# Substitutions in a minibinder against peptide deformylase

The binder covered a patch of β-strands and adjoining loops on peptide deformylase from Candidatus Komeilibacteria. This surface offered an aromatic ring, accessible backbone groups and several positively charged side chains. All structures and binding effects described here were predicted by computation, and none was measured in a laboratory.

Target sequence: MFSIVKHPARTLHQPCDDVTQFGDSLHALAEEMNKTMISSNGIGLAAPQIGKNIKFVIVKVGDEGSEYAAYVNPVITFHSAKKVSIEEGCLSLPGLYGYVTRAAKIRVKYQNVRGEKKIEKLTGMPAIILQHEIDHINSKLIIDCDIHITKGEKILRS

Starting binder sequence: MFETFEELYEEMRRVFEAGPEQEERAKELIEEFEDNFDSYSDEEIDRVEDLIRTEAPWLADYYLN

Folding the sequences together gives this model.
């Protein structure tokens, strides 16, 4: 299990490398990330948040249990003009919440932990979560977005 | 209102080739594409993405990558 890296740690804004090694070691990393995410009551986690600057994110599947989806080297290839805005938090910004605008529909190309190429169309919460996590691997937190902060603004000033 | 993907695609091509003066119409066509997004194949979506990139680059930052 990993410790969650917190703002203003430099790791959160450093560049991420493509993942080039697939297989059992990457699957083991995904399992440990998932344990970390679940124990922190998160619904998504990006590798920079555990101090690993690689293009690797996971997203919780379902409301209960420990199932997750892993996205290796994900790239959004299309995002809709239709937007949605919901209140988001971030495990790396404890106590801070705000409204962030996301595309309502996305298309993503990625690899699984075995290196197999995948394409997905996503809507709803999975689309919102994945856009949030992809921001992390592009060195961007929700405070770097056009965010309307609703709680915890003091974290940024102190 | 289009009955098939090919009808929508050909109208997109015509409007995008006409240029940025057709921006409002181009966005309406892309919105119809987005409304049916789940029903299109990966090949069909690739074709639309390529069309935007090549014939409507002035919209690319808004919809692509």
């Amino acid at each position: 299990m990993f410790s969650i890296v917190k703002h203003p740690a430099r790791t959160l804004h450093q560049p991420c490398d493509d993942v080039t090694q697939f297989g059992d070691s990457l699957h083991a990393l995904a399992e440990e990330m998932n344990k970390t995410m679940i124990s922190s009551n998160g619904i998504g986690l990006a590798a920079p948040q555990i101090g690993k600057n690689i293009k690797f994110v996971i997203v919780k599947v379902g409301d209960e249990g420990s199932e997750y989806a892993a996205y290796v080297n994900p790239v959004i290839t299309f995002h809709s003009a239709k937007k949605v805005s919901i209140e988001e938090g971030c495990l790396s910004l404890p106590g801070l919440y705000g409204y962030v605008t996301r595309a309502a529909k996305i298309r993503v190309k990625y690899q699984n932990v075995r290196g197999e190429k995948k394409i997905e169309k996503l809507t709803g919460m999975p689309a919102i979560i994945l856009q949030h996590e992809i921001d992390h691997i592009n060195s961007k937190l929700i405070i770097d977005c056009d965010i309307h902060i609703t709680k915890g603004e003091k974290i940024l000033r102190s | 209102m289009f009955e098939t993907f090919e009808e929508l695609y050909e109208e997109m091509r015509r409007v995008f080739e006409a240029g940025p003066e057709q921006e409002e119409r181009a966005k309406e066509l892309i919105e119809e594409f987005e409304d049916n997004f789940d029903s299109y194949s990966d090949e069909e979506i690739d074709r639309v993405e390529d069309l935007i990139r090549t014939e409507a680059p002035w919209l690319a930052d808004y919809y692509l990558n």

The binder was a helical protein of 65 residues, so every position named with a higher number belongs to the target. Each step was compared with the parent sequence, the best design up to that point, which changed only when a variant improved on it.

## Step 1: I45->S/L64->Y

Binder I45, in helix 3, rested against target R107 and K121, while loop residue L64 grazed target T77, F78 and H79. The I45->S/L64->Y variant was predicted to perform far worse than the parent sequence. No reliable bound arrangement emerged. Serine may have been too small and polar to support the long basic side chains, although the tyrosine could also have contributed.

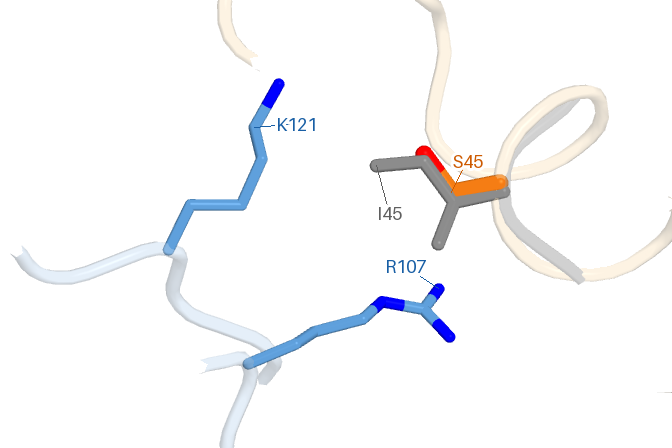
I45->S is shown near target R107 and K121, with the variant laid onto the earlier pose; in the close-ups, old side chains are gray, new ones orange and target residues blue. These views use one predicted model apiece and draw its polar contacts as dashes; the description keeps to bonds found in a majority of the models.

## Step 2: Y40->L/Y62->E

Binder Y40, in the loop after helix 2, hydrogen-bonded to target K121 through its backbone, and Y62, in helix 4, lay against target A81. For this binder, Y40->L/Y62->E was predicted to help binding, and the variant became the parent sequence.

L40 kept the bond to K121, which required no particular side chain. E62 exchanged the A81 contact for a hydrogen bond from its backbone to target H79, and binder F37 additionally reached target I106. The binder may have settled more closely, but neither substitution could be credited alone.

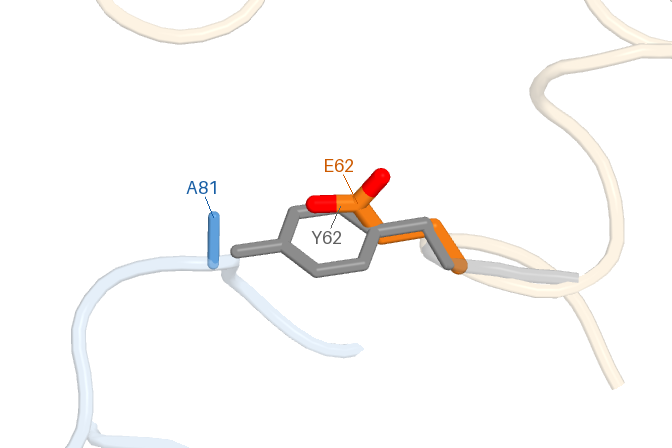
Y62->E is shown with target A81.

## Step 3: Y63->E

Binder Y63, in helix 4, leaned on target F78 and A81 and shared a backbone-to-backbone hydrogen bond with H79. With Y63->E, engagement with the target was expected to be impaired.

E63 lost these contacts and bonded through its backbone to target K83. Other contacts shifted too: binder I45 moved from target K121 to F78, E34 left F78, and D46 lost its salt bridge to target K109. The tyrosine ring probably held this end of the binder in register.

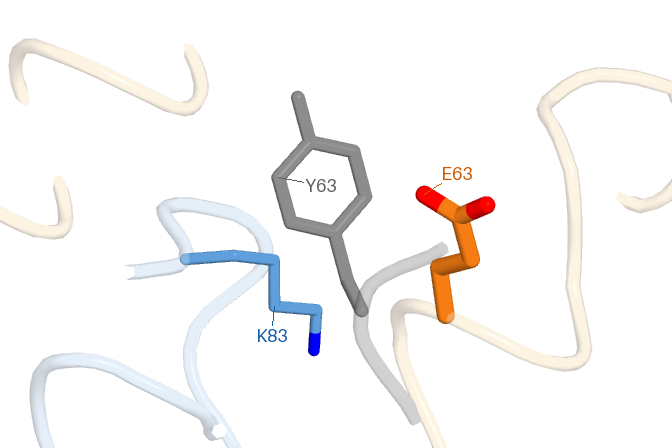
Y63->E is shown with target K83, with the old binder laid onto the new pose.

## Step 4: S39->E/N65->H

Binder S39, in helix 2, only brushed target K121, and the terminal N65 lay loosely beside target V75, I76 and T77. When S39->E/N65->H was applied, contact with the target was predicted to weaken.

E39 formed no salt bridge with the nearby lysine. H65 settled against target H79, while binder E62 lost its bond to that residue, so the new contact may have displaced a more useful one.

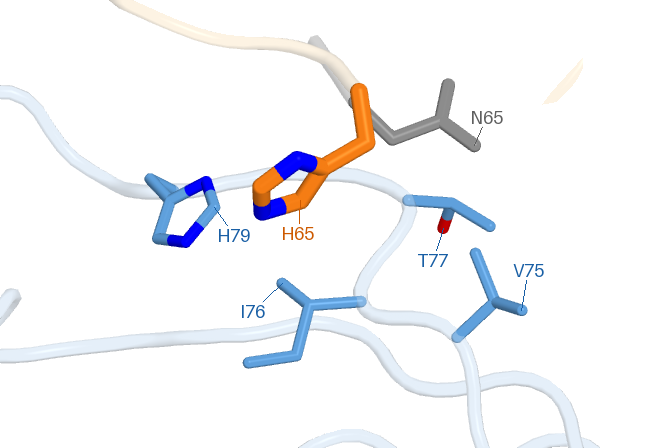
N65->H is shown with target V75, I76, T77 and H79.

## Step 5: M1->Q/D38->E

Binder M1 had no persistent target contact, and D38, in helix 2, bonded to target K121 through its backbone. The M1->Q/D38->E variant performed better than the parent sequence in the predictions and replaced it.

E38 retained the backbone bond, lay against target K105 and T123, and formed a salt bridge with K105. Its extra methylene plausibly brought the carboxylate within reach of the lysine. Q1 remained away from the target, making E38 the likelier contributor, though it was not tested alone.

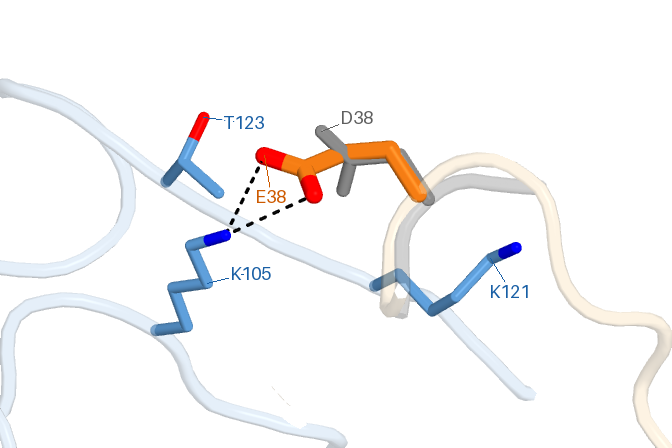
D38->E is shown with target K105, K121 and T123.

## Step 6: F37->A

Binder F37, in helix 2, nestled among target F78, K105, I106, R107 and K121, with its backbone bonded to K121. F37->A was predicted to hinder binding severely. The variant could not be placed on the target with confidence. A methyl group presumably left empty the space that the ring had filled between F78 and the aliphatic stems of the basic residues.

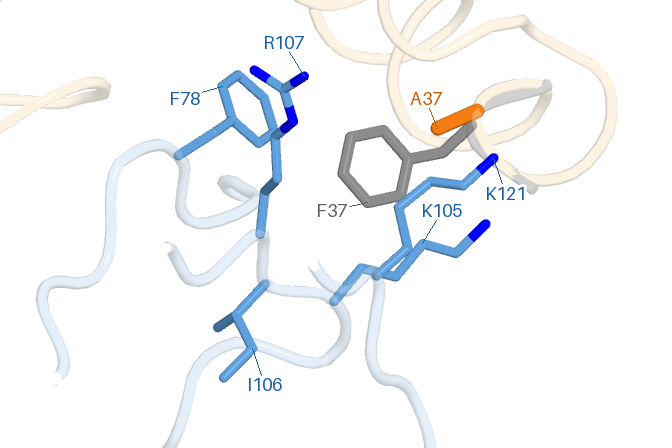
F37->A is shown with target F78, K105, I106, R107 and K121, with the variant laid onto the earlier pose.

## Step 7: E34->N

Binder E34, in helix 2, lay along target F78, S80 and A81. Its side chain hydrogen-bonded to the backbone of A81 and K82, and its own backbone to K105. With E34->N, modelled engagement was greatly impaired, and no dependable complex was obtained. Asparagine, shorter and uncharged, probably could not both span F78 and satisfy the backbone amides of the target loop.

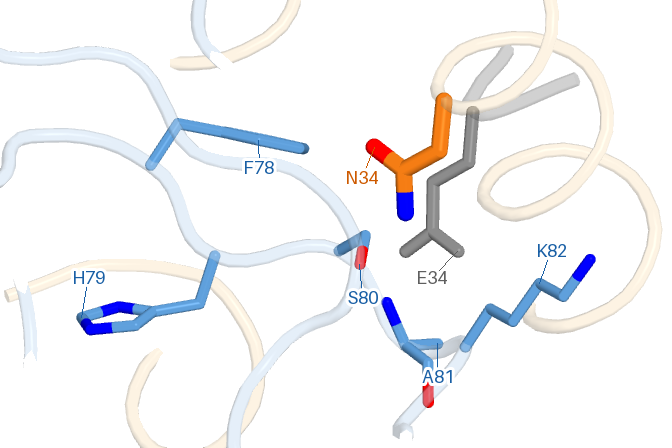
E34->N is shown with target F78, H79, S80, A81 and K82.

## Step 8: D42->V/N65->T

Binder D42, in helix 3, held target R107 by a salt bridge and a backbone hydrogen bond, and N65 by now bonded to the backbone of target I76. Under D42->V/N65->T, contact with the target was expected to weaken.

T65 preserved the I76 bond, whereas V42 gave up R107 and touched target I119 and E120. Binder D46 and E49 moved against R107, and F37 lost contact with it. Nonpolar contact apparently did not compensate for the missing charge pair.

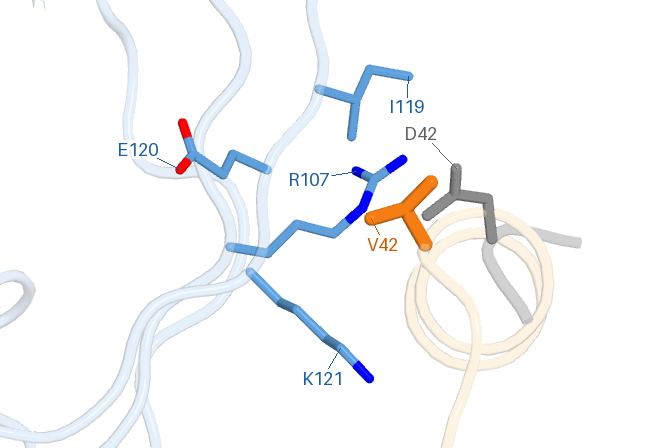
D42->V is shown with target R107, I119, E120 and K121.

## Step 9: D46->H/Y63->M

Binder D46, in helix 3, formed a salt bridge with target R107, and Y63 contacted target F78, H79 and A81. The D46->H/Y63->M variant was computed to bind less well than the parent sequence.

M63 reproduced the tyrosine's contacts, but H46 scarcely reached R107. Hydrogen bonds from binder D42 to R107 and from E49 to target T77 disappeared, as did the contact of E34 with F78. Loss of the acid was a plausible cause, although methionine may also have been a poorer fit.

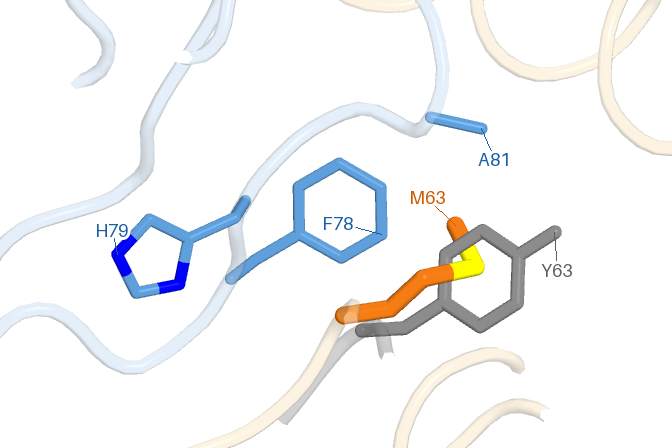
Y63->M is shown with target F78, H79 and A81.

## Step 10: D46->Y

Binder D46, the salt-bridge partner of target R107, was next replaced alone. D46->Y was predicted to hinder binding.

Y46 made only glancing contact with R107. Binder D42 also lost both its salt bridge and its hydrogen bond to the arginine, although E49 gained contact with it. As with histidine, the result suggested that a ring could not replace the charge, and that the neighboring acids positioned R107 together.

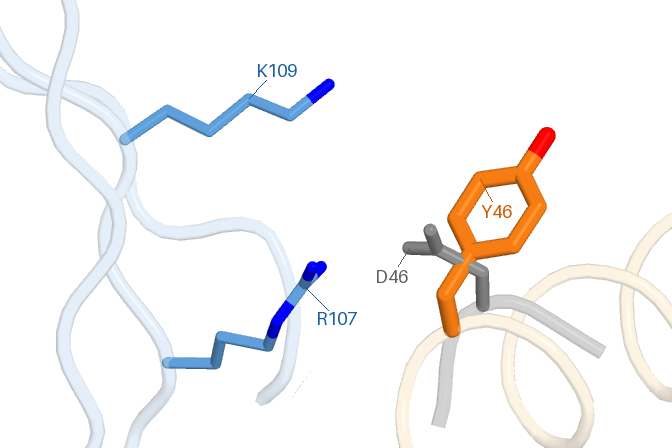
D46->Y is shown with target R107 and K109.

## Step 11: F37->L/E49->D

Binder F37 occupied the site between target F78 and the basic residues. E49, in helix 3, touched target T77 and F78, hydrogen-bonded to T77 and paired with R107. With F37->L/E49->D, engagement was expected to be severely impaired.

The model found no convincing binding mode. Leucine kept the hydrophobicity without the flat ring, and aspartate kept the charge with less reach; either shortfall could have been responsible.

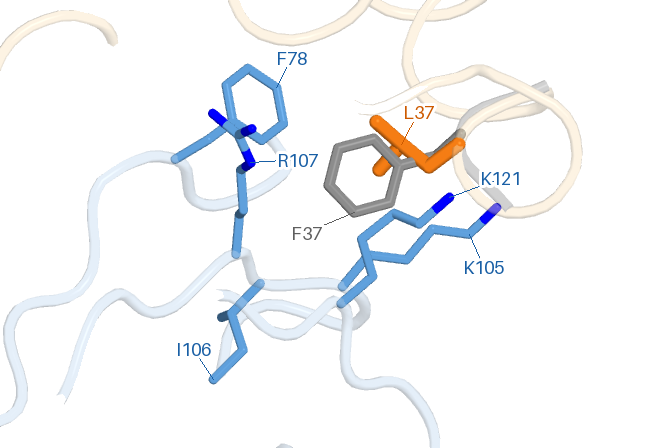
F37->L is shown with target F78, K105, I106, R107 and K121, with the variant laid onto the earlier pose.

## Step 12: I45->Y/L64->Q

Binder I45 supported target R107 and K121, and L64 skimmed target T77, F78 and H79. When I45->Y/L64->Q was applied, predicted contact with the target weakened.

Y45 touched the same partners, and Q64 remained peripheral. However, binder F37 lost target F78, and the backbone bonds from E34 to K105 and from E62 to H79 disappeared. The bulkier tyrosine may have pushed the surfaces out of alignment.

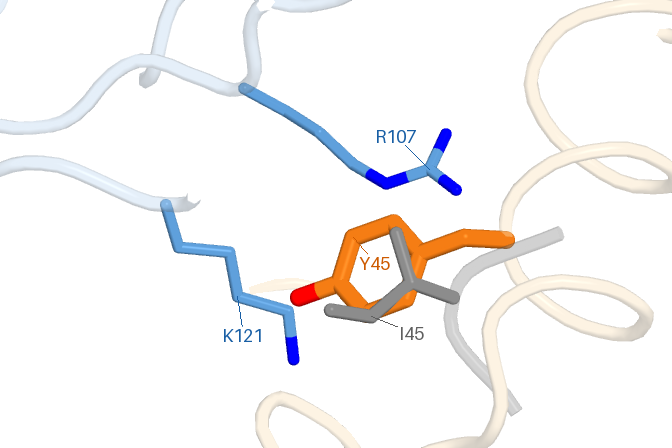
I45->Y is shown with target R107 and K121.

## Step 13: L40->M/I45->K

Binder L40 bonded to target K121 through its backbone, and I45 sat against R107 and K121. The L40->M/I45->K variant was predicted to perform far worse than the parent sequence, and its position on the target was unresolved. Methionine could in principle keep a backbone bond, so the likelier difficulty was a positive lysine facing positive target residues.

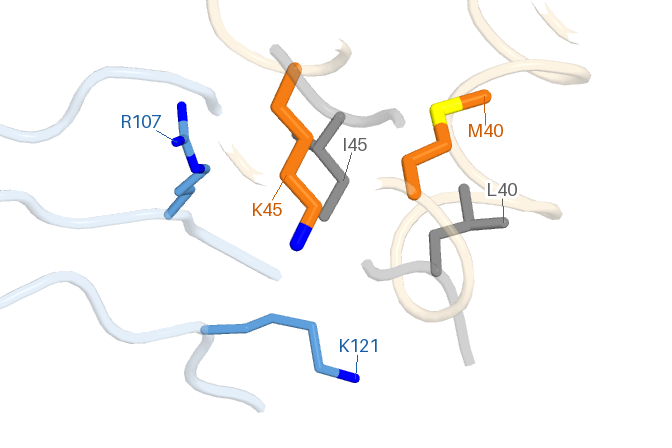
L40->M/I45->K is shown with target R107 and K121.

## Step 14: F33->Y/E62->L

Binder F33, in helix 2, abutted target F78, and the backbone of E62 bonded to target H79. For this binder, F33->Y/E62->L was computed to hinder binding.

Y33 stayed against F78, while L62 lost the bond and only grazed H79. That loss may have mattered, but a cost from the added tyrosine hydroxyl could not be excluded.

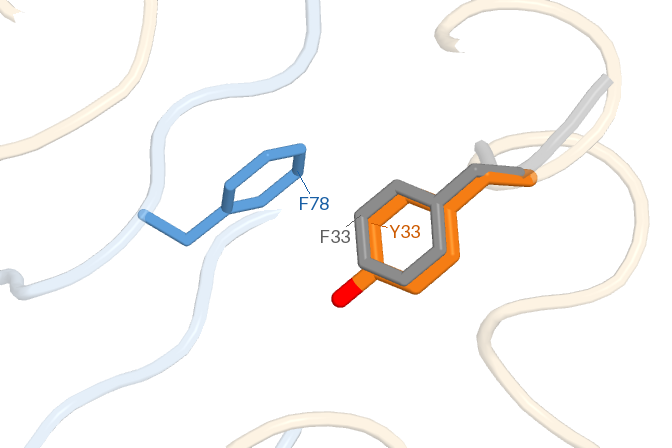
F33->Y is shown with target F78.

## Step 15: I30->M

Binder I30, in helix 2, made no lasting contact with the target. With I30->M, engagement was predicted to be enhanced, and the substitution was carried forward.

M30 reached target F78, and binder E62 gained contact with target A81. The longer, unbranched side chain probably bridged a gap that isoleucine could not, extending the hydrophobic cover around the target ring.

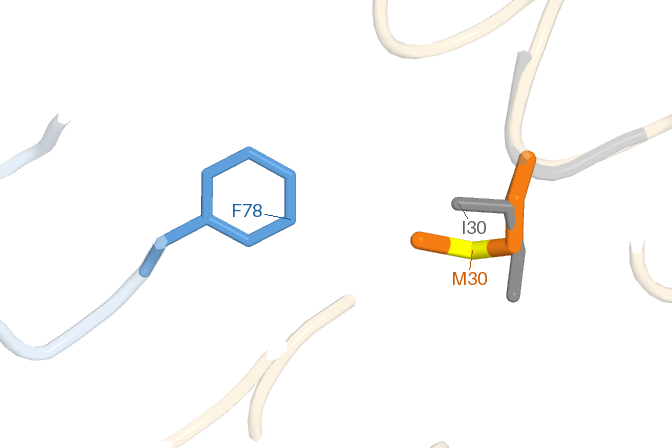
I30->M is shown with target F78.

## Step 16: R13->K/W58->F

Neither binder R13, in helix 1, nor W58, in helix 4, consistently touched the target. Under R13->K/W58->F, predicted binding persisted essentially unchanged, and the parent sequence was retained. The new residues also stayed clear of the target, consistent with conservative changes outside the interface.

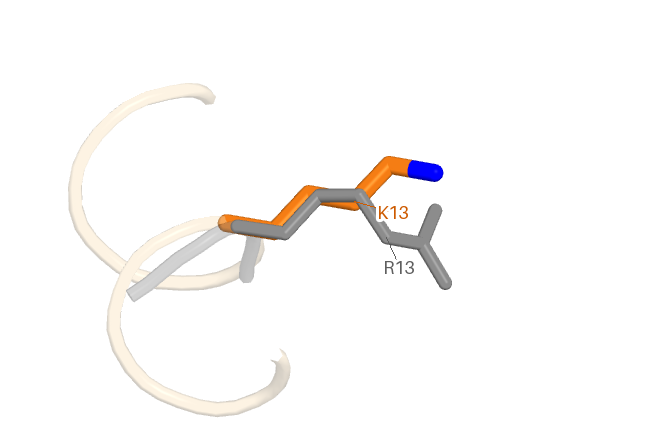
R13->K is shown, with no target residue close enough to be drawn.

## Step 17: E34->N/E49->V

Binder E34 spanned target F78 and the S80–K82 loop, and E49 formed a salt bridge with target R107. The E34->N/E49->V variant fell far below the parent sequence in predicted binding, with no trustworthy bound structure. E34->N alone had been similarly disruptive, so the separate cost of removing the E49 charge remained unknown.

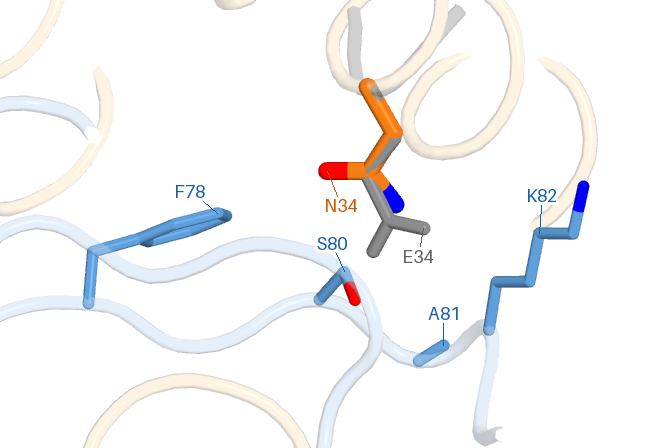
E34->N is shown with target F78, S80, A81 and K82.

## Step 18: E34->D/D35->E

Binder E34 lay across target F78 and bonded to the backbone of A81 and K82, while its helix 2 neighbor D35 paired with the K82 side chain. E34->D/D35->E was predicted to hinder binding greatly.

D34 kept the hydrogen bonds but no longer touched F78. E35 lost the salt bridge and merely brushed target K105. Binder E62 lost target H79 and A81, although E49 gained F78 and Y63 gained S80. Since both charges were conserved, side-chain length appeared important at one or both positions.

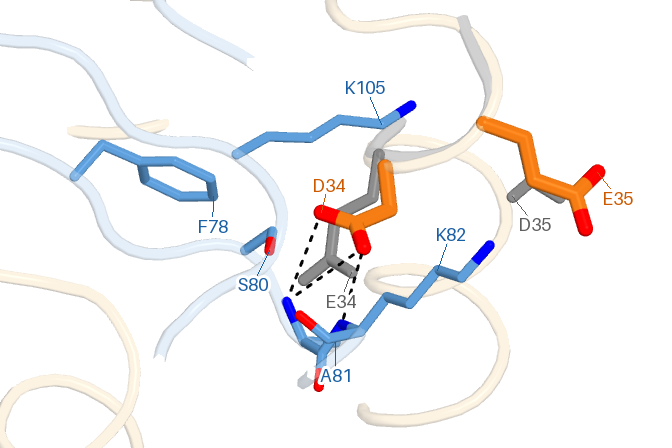
E34->D/D35->E is shown with target F78, S80, A81, K82 and K105.

## Step 19: F37->E

The ring of binder F37 was surrounded by target F78, K105, I106, R107 and K121. With F37->E, engagement was expected to be profoundly impaired, and no credible complex was modelled. Despite the positive charges nearby, this site seemed to require a large nonpolar surface, in agreement with the alanine variant. Burying a carboxylate there was probably an additional cost.

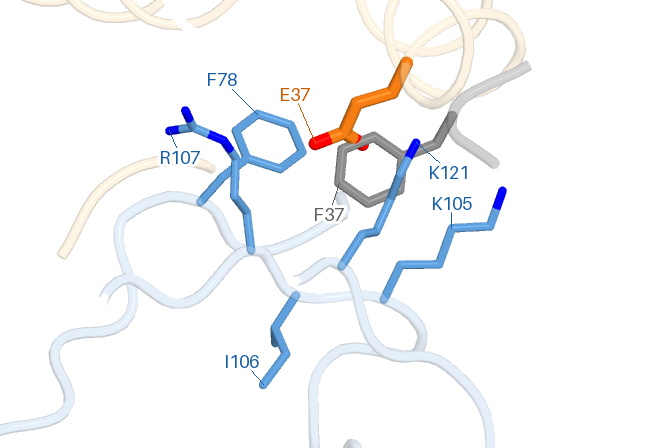
F37->E is shown with target F78, K105, I106, R107 and K121.

## Final design

The best design was the step 15 variant, which carried M1->Q/I30->M/D38->E/Y40->L/Y62->E. It was predicted to bind far better than the starting sequence, with a confidently modelled interface.

Final binder sequence: QFETFEELYEEMRRVFEAGPEQEERAKELMEEFEDNFESLSDEEIDRVEDLIRTEAPWLADEYLN

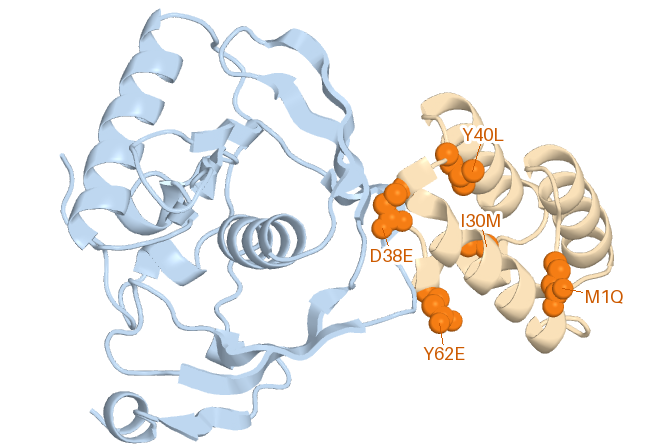
The whole final complex is shown with the target in pale blue, the binder in pale orange and the side chains that differ from the start as orange spheres.

## What the target wanted from a binder

The predictions favored hydrophobic cover around target F78, centered on binder F37 and completed by M30, F33 and Y63. Position 37 was best served by phenylalanine, position 30 by the reach of methionine, and position 63 by tyrosine. Beside this cluster, the compact, nonpolar I45 suited the stems of target R107 and K121.

Around that core, the predictions favored acids of the appropriate length: binder E34 for the backbone of target A81 and K82, D35 for K82, E38 for K105, and D42, D46 and E49 for R107. The binder backbone at positions 37, 38 and 40 held target K121, and that at 62 and 63 held H79.

The changes to avoid, according to the predictions, were a small side chain at 37, an acid at 37 or 63, a shorter residue at 34, and removal of the acids facing R107. Small polar, bulky or positive residues at 45 were also disfavored, although that evidence, like that for positions 35, 42 and 49, came only from paired substitutions.